# Designing a minibinder against a RelE/ParE family toxin

The target is a type II toxin-antitoxin system RelE/ParE family toxin from a Rubrobacteraceae bacterium.

Target sequence: MGTSSPKRRLFVNRAGVESLLELPKNIQRQALRKMGTVEAAPESAGYPLRKPLQGFRGIHSGRYRIIWRLLTLAEGEVAAEVVYVGIRSEGAQRDAYAELQKHFNALDL

Starting binder: SLLKAFEKVKKDYEKNPEKYKKAKGIDNTLVEHPNLESIEEFYIKFLIAKIASKQKDPEKLQKLFEKLEKIIKKLEQ

The two are predicted to dock like this:
Amino acid sequence: MGTSSPKRRLFVNRAGVESLLELPKNIQRQALRKMGTVEAAPESAGYPLRKPLQGFRGIHSGRYRIIWRLLTLAEGEVAAEVVYVGIRSEGAQRDAYAELQKHFNALDL
Amino acid sequence: SLLKAFEKVKKDYEKNPEKYKKAKGIDNTLVEHPNLESIEEFYIKFLIAKIASKQKDPEKLQKLFEKLEKIIKKLEQ
């Protein structure tokens, strides 16, 4: 137990998926590649965020930022849950459900 | 592409619709090992499951799938 490092894992949640899909393909690839850095050290990579995102961390990927929070999995494994990928803008939170969500809502369920 | 993901996930739905009618878990489902294909498939799976959780009439459900396909085609031009 104490002689081996805990496995690191990374997940992307629905909001993260939606924000990532709104980016150009080359940026999606760059962001996905940068997630490897987050996965390797989710508790120390990047920088902690402040209000209203207290409890989240961020890291730059070119002009884009990856935002995640920590998950504690079974037996104390630490993982990242990516919740947003997008432009560094204080107003971007309102747009997490961007054009794709608008189109989905037009289905009038 | 999202259209390819739609075709794949719709085919999977037709083979195992019970997998998609438990939509409560899909909102909280996490994508592990993300790549371009798995990201697109997850999003389509989420949309199809949400539709299937709210519409039980097979004919109306098929019409909703057709509307979703049209939207995806418009986004991909």

Every structure and binding effect described here is a computer prediction, not a measurement.

## D27N/L30Q/K50L

Each mutant is built from the reference, the best design so far, which is initially the starting binder. Its D27 forms a salt bridge with target R14, L30 rests against target F11, N13 and E81, and K50 touches target F104. Does D27N/L30Q/K50L raise predicted binding?

It doesn't; it lowers it sharply, and the reference stays. The mutant has no reliable bound structure from which to read new contacts. Losing the negative charge beside target R14 may contribute, but the three substitutions cannot be judged separately.

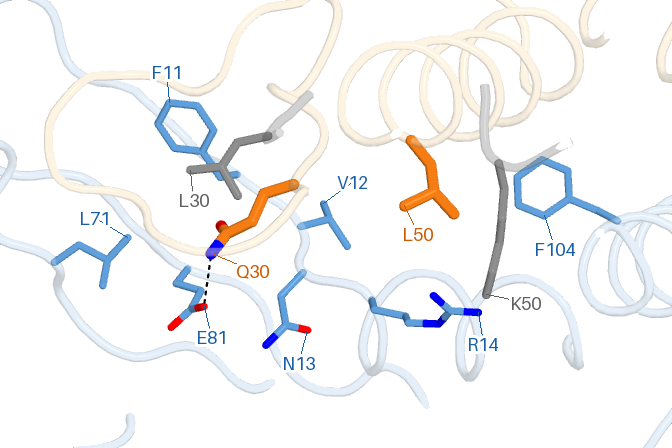
L30Q and K50L near target F11, N13, E81 and F104, with old side chains gray, new ones orange and target residues blue. Only one of the repeated predictions is pictured each time, with dashes for its possible hydrogen bonds; the description keeps to bonds found in a majority of the models.

## V31M/Y43M/I71D

The binder's V31 shares a backbone hydrogen bond with target V12. Y43 lies against target E18, L21 and L100, and I71 against target H103. Would V31M/Y43M/I71D be a gain or a loss?

A large predicted loss, so it is dropped. Its placement on the target is uncertain. Methionine lacks tyrosine's flat ring and aspartate puts a charge where a hydrophobic group was, so either could loosen the packing.

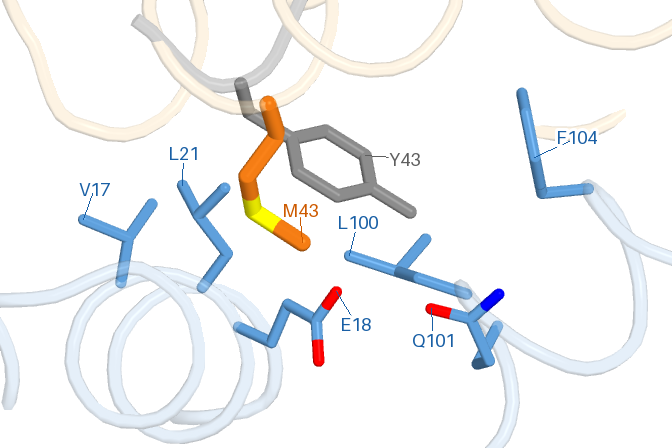
Y43M overlaid on the reference pose, near target E18, L21 and L100.

## L36F/I39V/L75V

On the binder's fourth helix, L36 meets target Q28, R29 and L32, while I39 sits among target V17, L20 and L21. In the fifth helix, L75 grazes target L100. What is your best estimate: does L36F/I39V/L75V strengthen, weaken or preserve binding?

It weakens it greatly, by the computed estimate, and is discarded without a convincing complex. All three side chains remain hydrophobic, which suggests that size and shape matter too.

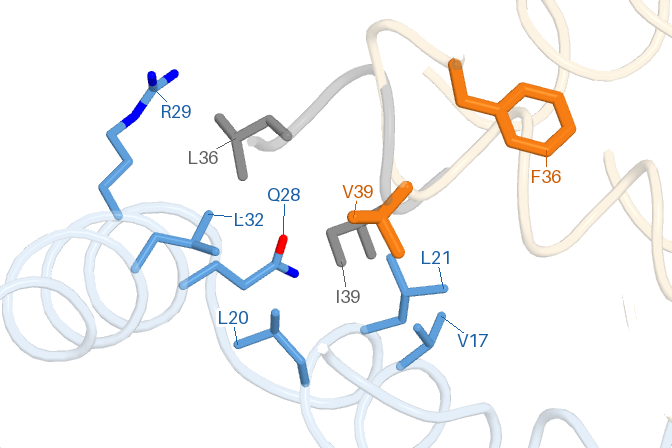
L36F and I39V overlaid on the reference pose, near target V17, L21, Q28 and L32.

## E32F/L64I

E32, in the binder's loop, pairs with the positive charge of target R9 and leans on target F11. The binder's L64 touches target L109. How would E32F/L64I change engagement with the target?

It severely weakens predicted engagement, and the reference stands. No dependable pose emerges. Phenylalanine cannot form the salt bridge, a plausible cause, although the altered branching at position 64 may also matter.

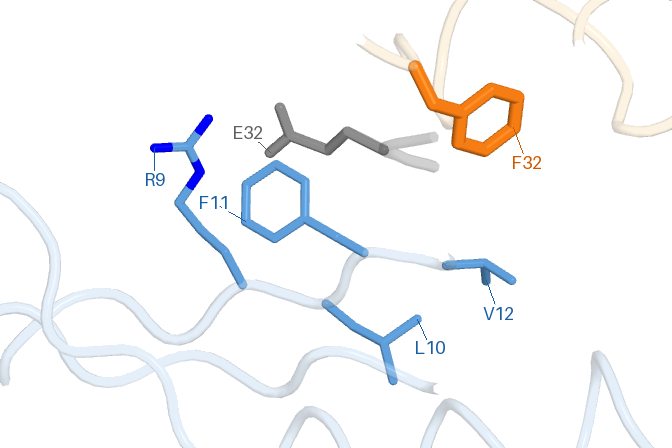
E32F overlaid on the reference pose, near target R9 and F11.

## L36A/Y43F/L64R

The binder's L36 covers target Q28, R29 and L32, its Y43 meets target E18, L21 and L100, and its L64 meets target L109. A quick check on L36A/Y43F/L64R: gain, loss or wash?

A heavy loss in the prediction, with no clear binding arrangement, so nothing is kept. Alanine removes most of a packing side chain, phenylalanine drops a hydroxyl, and arginine brings charge to a hydrophobic contact. Any of these could be responsible.

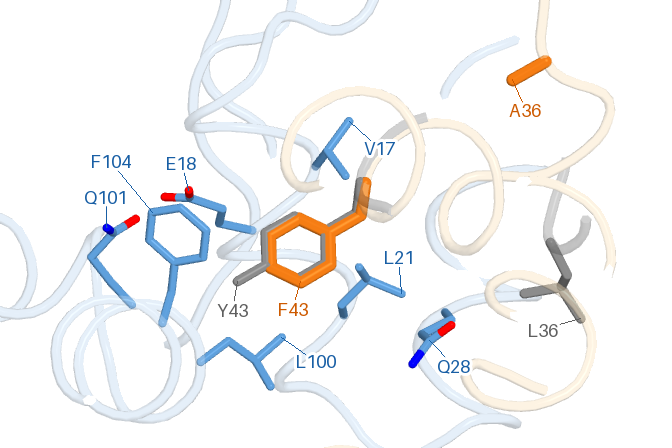
L36A and Y43F overlaid on the reference pose, near target E18, L21, Q28 and L100.

## L30N/V31P/F46A

In the reference, L30 contacts target F11, N13 and E81, V31 bonds to the backbone of target V12, and F46 lies against target R14. Can you say whether L30N/V31P/F46A raises binding?

It doesn't; predicted binding falls steeply, and the mutant is set aside. Its contacts are unresolved, but chemistry offers a suspect. Proline has no amide hydrogen and restricts the backbone, so at position 31 it could disrupt the pairing with target V12.

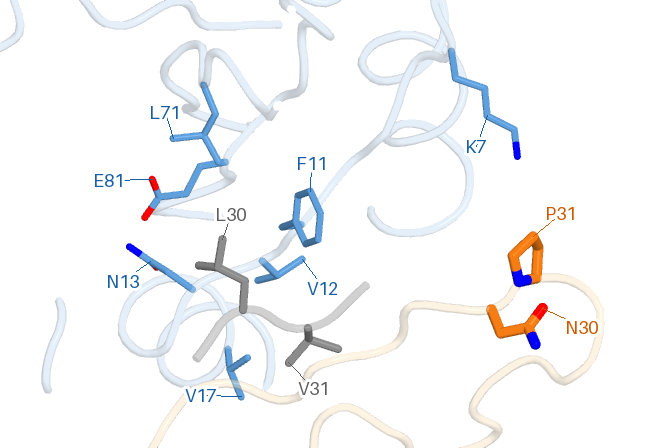
L30N and V31P overlaid on the reference pose, near target F11, V12 and N13.

## L30A/I39V

This pair shortens the binder's L30, which touches target F11, N13 and E81, and its I39, which touches target V17, L20 and L21. Is L30A/I39V a gain or a loss for binding?

A large computed loss, leaving the reference unchanged. The mutant cannot be placed with confidence. Trimming two hydrophobic contacts at once may bury too little surface, though neither substitution is tested alone.

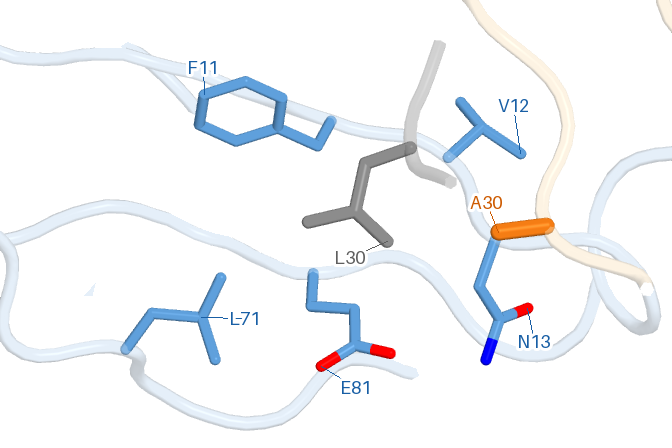
L30A overlaid on the reference pose, near target F11, N13 and E81.

## L30F/F42I

Here a ring replaces the binder's L30, beside target F11, N13 and E81, while its F42, against target R14 and V17, gives one up. Would you expect L30F/F42I to strengthen, weaken or preserve binding?

It is predicted to weaken it greatly and is not retained. With no trustworthy complex, the reason is a guess: phenylalanine may fit the loop poorly, or isoleucine may fail to cover the surface that F42 does.

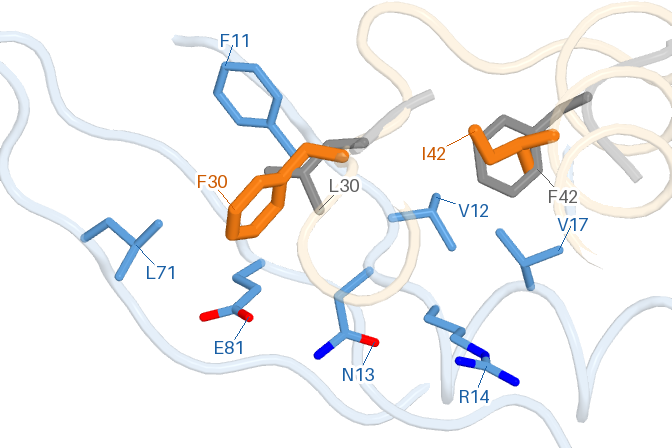
L30F and F42I near target F11, N13, R14 and V17.

## V31L/L36Q/L64I

The binder's V31 pairs with the backbone of target V12, L36 rests on target Q28, R29 and L32, and L64 touches target L109. What does V31L/L36Q/L64I do to engagement?

Modelled engagement becomes far weaker, with no settled pose, so the starting binder remains the reference. L36Q is the largest chemical change, and its polar amide may suit target L32 poorly. The two subtler substitutions cannot be cleared, however.

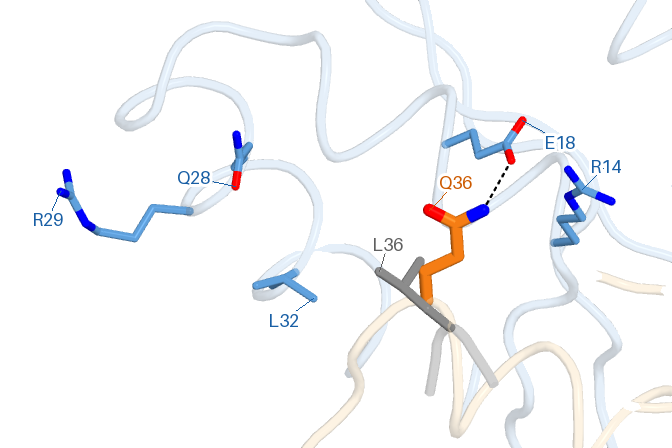
L36Q near target Q28, R29 and L32.

## D27E/V31I/L47M

The binder's D27 makes the salt bridge to target R14, V31 bonds to target V12, and L47 sits against target F104. Is D27E/V31I/L47M a gain, a loss or a wash?

A predicted gain, and this mutant becomes the reference. E27 keeps the salt bridge and now also lies along target R14. I31 preserves the backbone bond, and M47 reaches target L100 as well as F104. Extra reach with similar chemistry may explain the improvement, though no single substitution can claim it.

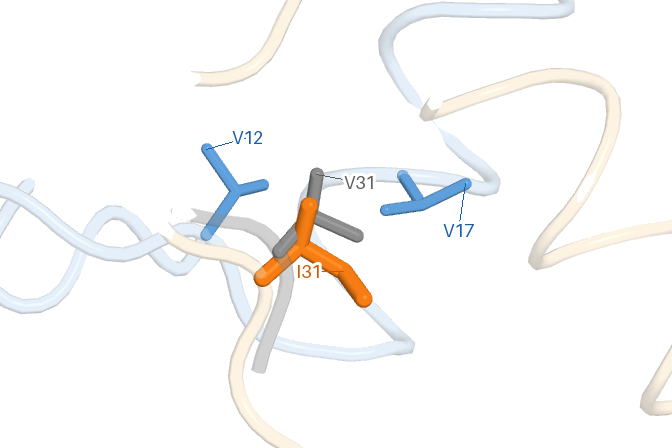
V31I near target V12 and V17.

## E40I/I71P/L75K

In the new reference, E40 forms a salt bridge with target K25 and both touches and hydrogen-bonds to target Y97. I71 contacts target L100 and H103, and L75 contacts target A96, E99 and L100. Does E40I/I71P/L75K raise binding?

It doesn't; computed binding drops drastically, and the mutant is rejected. No credible complex is found. Isoleucine cannot make glutamate's polar bonds and proline tends to break helices, so both the interface and the binder's fold may suffer.

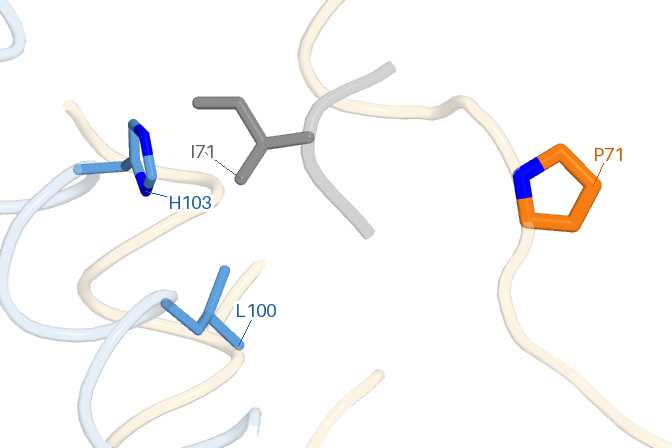
I71P overlaid on the reference pose, near target L100 and H103.

## L30P/I31V/H33N

These three positions share the binder's loop. L30 touches target F11, N13 and E81, I31 bonds to target V12, and H33 only brushes target L10. Would L30P/I31V/H33N be a gain or a loss?

A gain in predicted binding, and all three substitutions carry forward. P30 touches only target F11, and V31 keeps the backbone bond. N33 adds a backbone-to-backbone hydrogen bond with target L10 and a further bond to that same backbone. Elsewhere, the binder's I39 picks up target V12. The added bonds may secure the loop along the target's strand, perhaps helped by proline's rigidity.

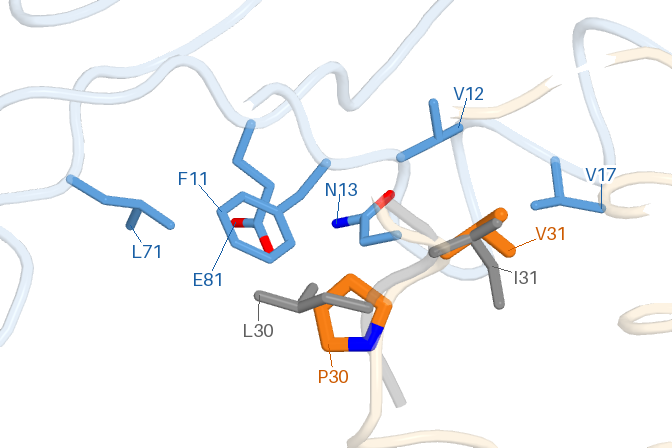
L30P and I31V near target F11, V12, N13 and E81.

## F46L/M47Q

In the binder's fourth helix, F46 leans on target R14 and M47 on target L100 and F104. By your estimate, does F46L/M47Q strengthen, weaken or preserve binding?

It strengthens it, by the computed estimate, and becomes the reference. L46 still meets target R14, while Q47 retains only target F104, and the binder's I51 loses its contact with that residue. These contacts do not explain the improvement.

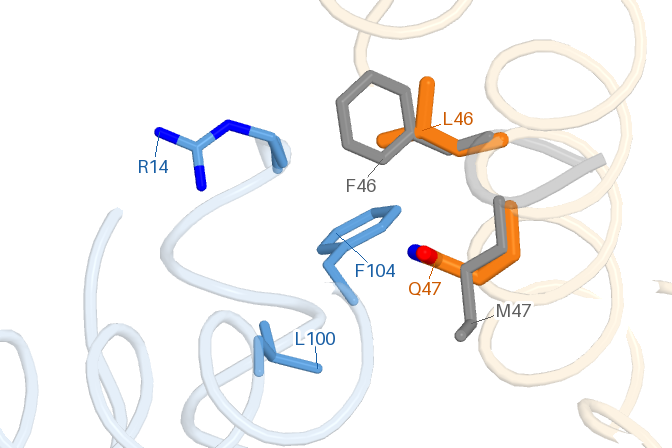
F46L and M47Q near target R14, L100 and F104.

## N33V/I39W

The binder's N33 hydrogen-bonds to the backbone of target L10, and its I39 nestles among target V12, V17, L20 and L21. How would N33V/I39W change engagement?

It weakens predicted engagement greatly, so the reference holds. The bound geometry is uncertain. Tryptophan is probably too bulky for this hydrophobic patch, and valine's side chain cannot hydrogen-bond as asparagine's can.

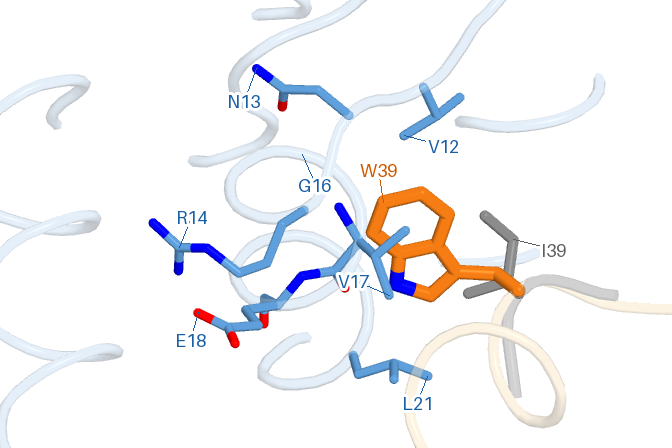
I39W overlaid on the reference pose, near target V12, V17 and L21.

## E27D/I39F

The binder's E27 lies along target R14 and pairs with its charge, while I39 contacts target V12, V17, L20 and L21. A quick call on E27D/I39F: gain, loss or wash?

A large predicted loss, with no reliable pose, and neither substitution is kept. Aspartate makes the salt bridge in the starting binder, so suspicion falls more on the ring at position 39, which may crowd the patch.

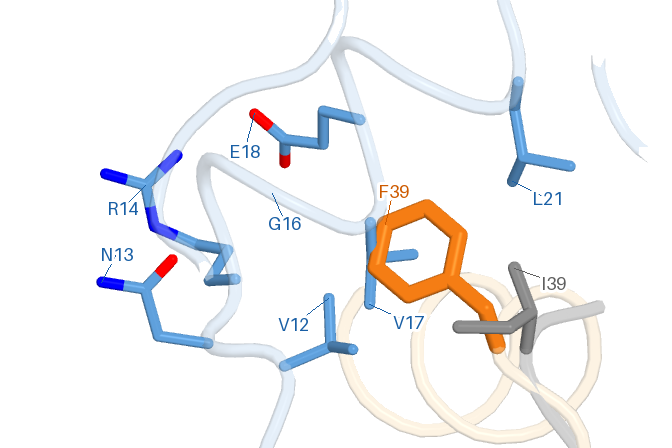
I39F overlaid on the reference pose, near target V12, V17 and L21.

## Y43L/K50Y/K70E

In the reference, Y43 rests against target E18 and L21, while K50 and K70 have no lasting contact with the target. Does Y43L/K50Y/K70E raise binding?

It doesn't; modelled binding is far lower, and the mutant is dropped without a well-defined complex. Only Y43L alters an established contact, so losing the tyrosine is a likely cause, though the other two could affect the binder's fold or charge balance.

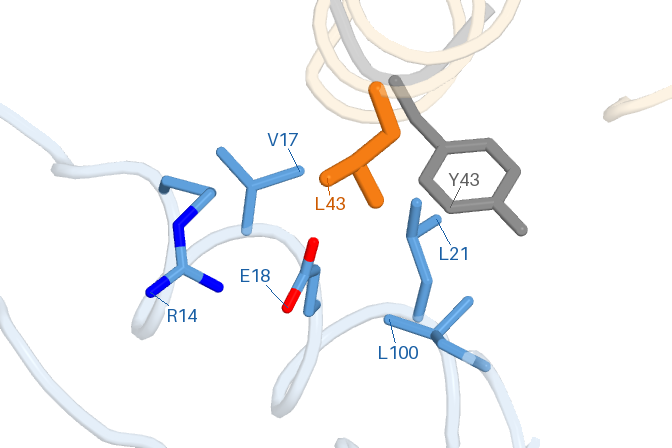
Y43L overlaid on the reference pose, near target V17, E18 and L21.

## D27E/L30P/H33N/F46L/L47Q

The best design overall is the reference reached with F46L/M47Q. It carries these five net substitutions, with position 31 back at valine. It is predicted to bind far better than the starting binder, and its interface is modelled with confidence.

Final binder: SLLKAFEKVKKDYEKNPEKYKKAKGIENTPVENPNLESIEEFYIKLQIAKIASKQKDPEKLQKLFEKLEKIIKKLEQ

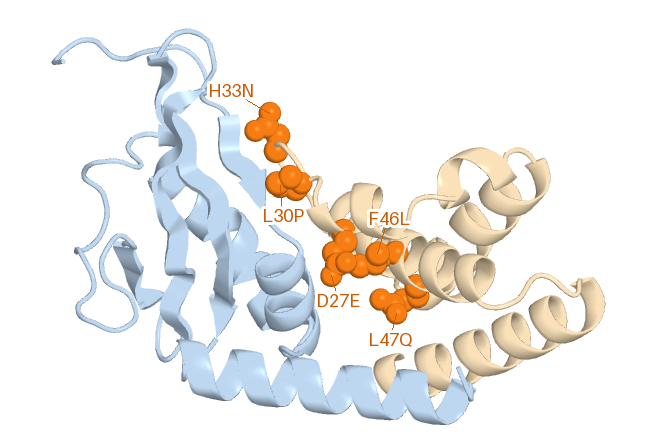
The whole final complex, with the target pale blue, the binder pale orange and the side chains that differ from the start as orange spheres.

## What this target wants from a binder

The predictions favor a binder loop that hydrogen-bonds along the target's strand, with valine or isoleucine at 31 facing target V12 and asparagine at 33 facing target L10. Prolines flank these bonds, P30 against target F11 and P34 against target L10, V12 and L32. Glutamates answer the target's positive charges: E27 pairs with target R14, E32 with target R9, and E40 and E76 with target K25.

Along the binder's fourth helix, they favor leucine at 36 against target Q28 and L32, and isoleucine at 39 in the patch of target V12, V17, L20 and L21. Aromatic F42 covers target R14 and V17, and Y43 covers target E18 and L21. Positions 46 and 47 are more tolerant, accepting leucine and glutamine. Farther along, the binder's I51 and K54 meet target L109, and its K67 and I71 meet target L107.

The predictions argue against shrinking or enlarging the binder's I39, replacing L36 or Y43, removing the acids at 27, 32 or 40, and placing proline at 31 or within the fifth helix. Because every mutant combines substitutions, each of these cautions is an inference.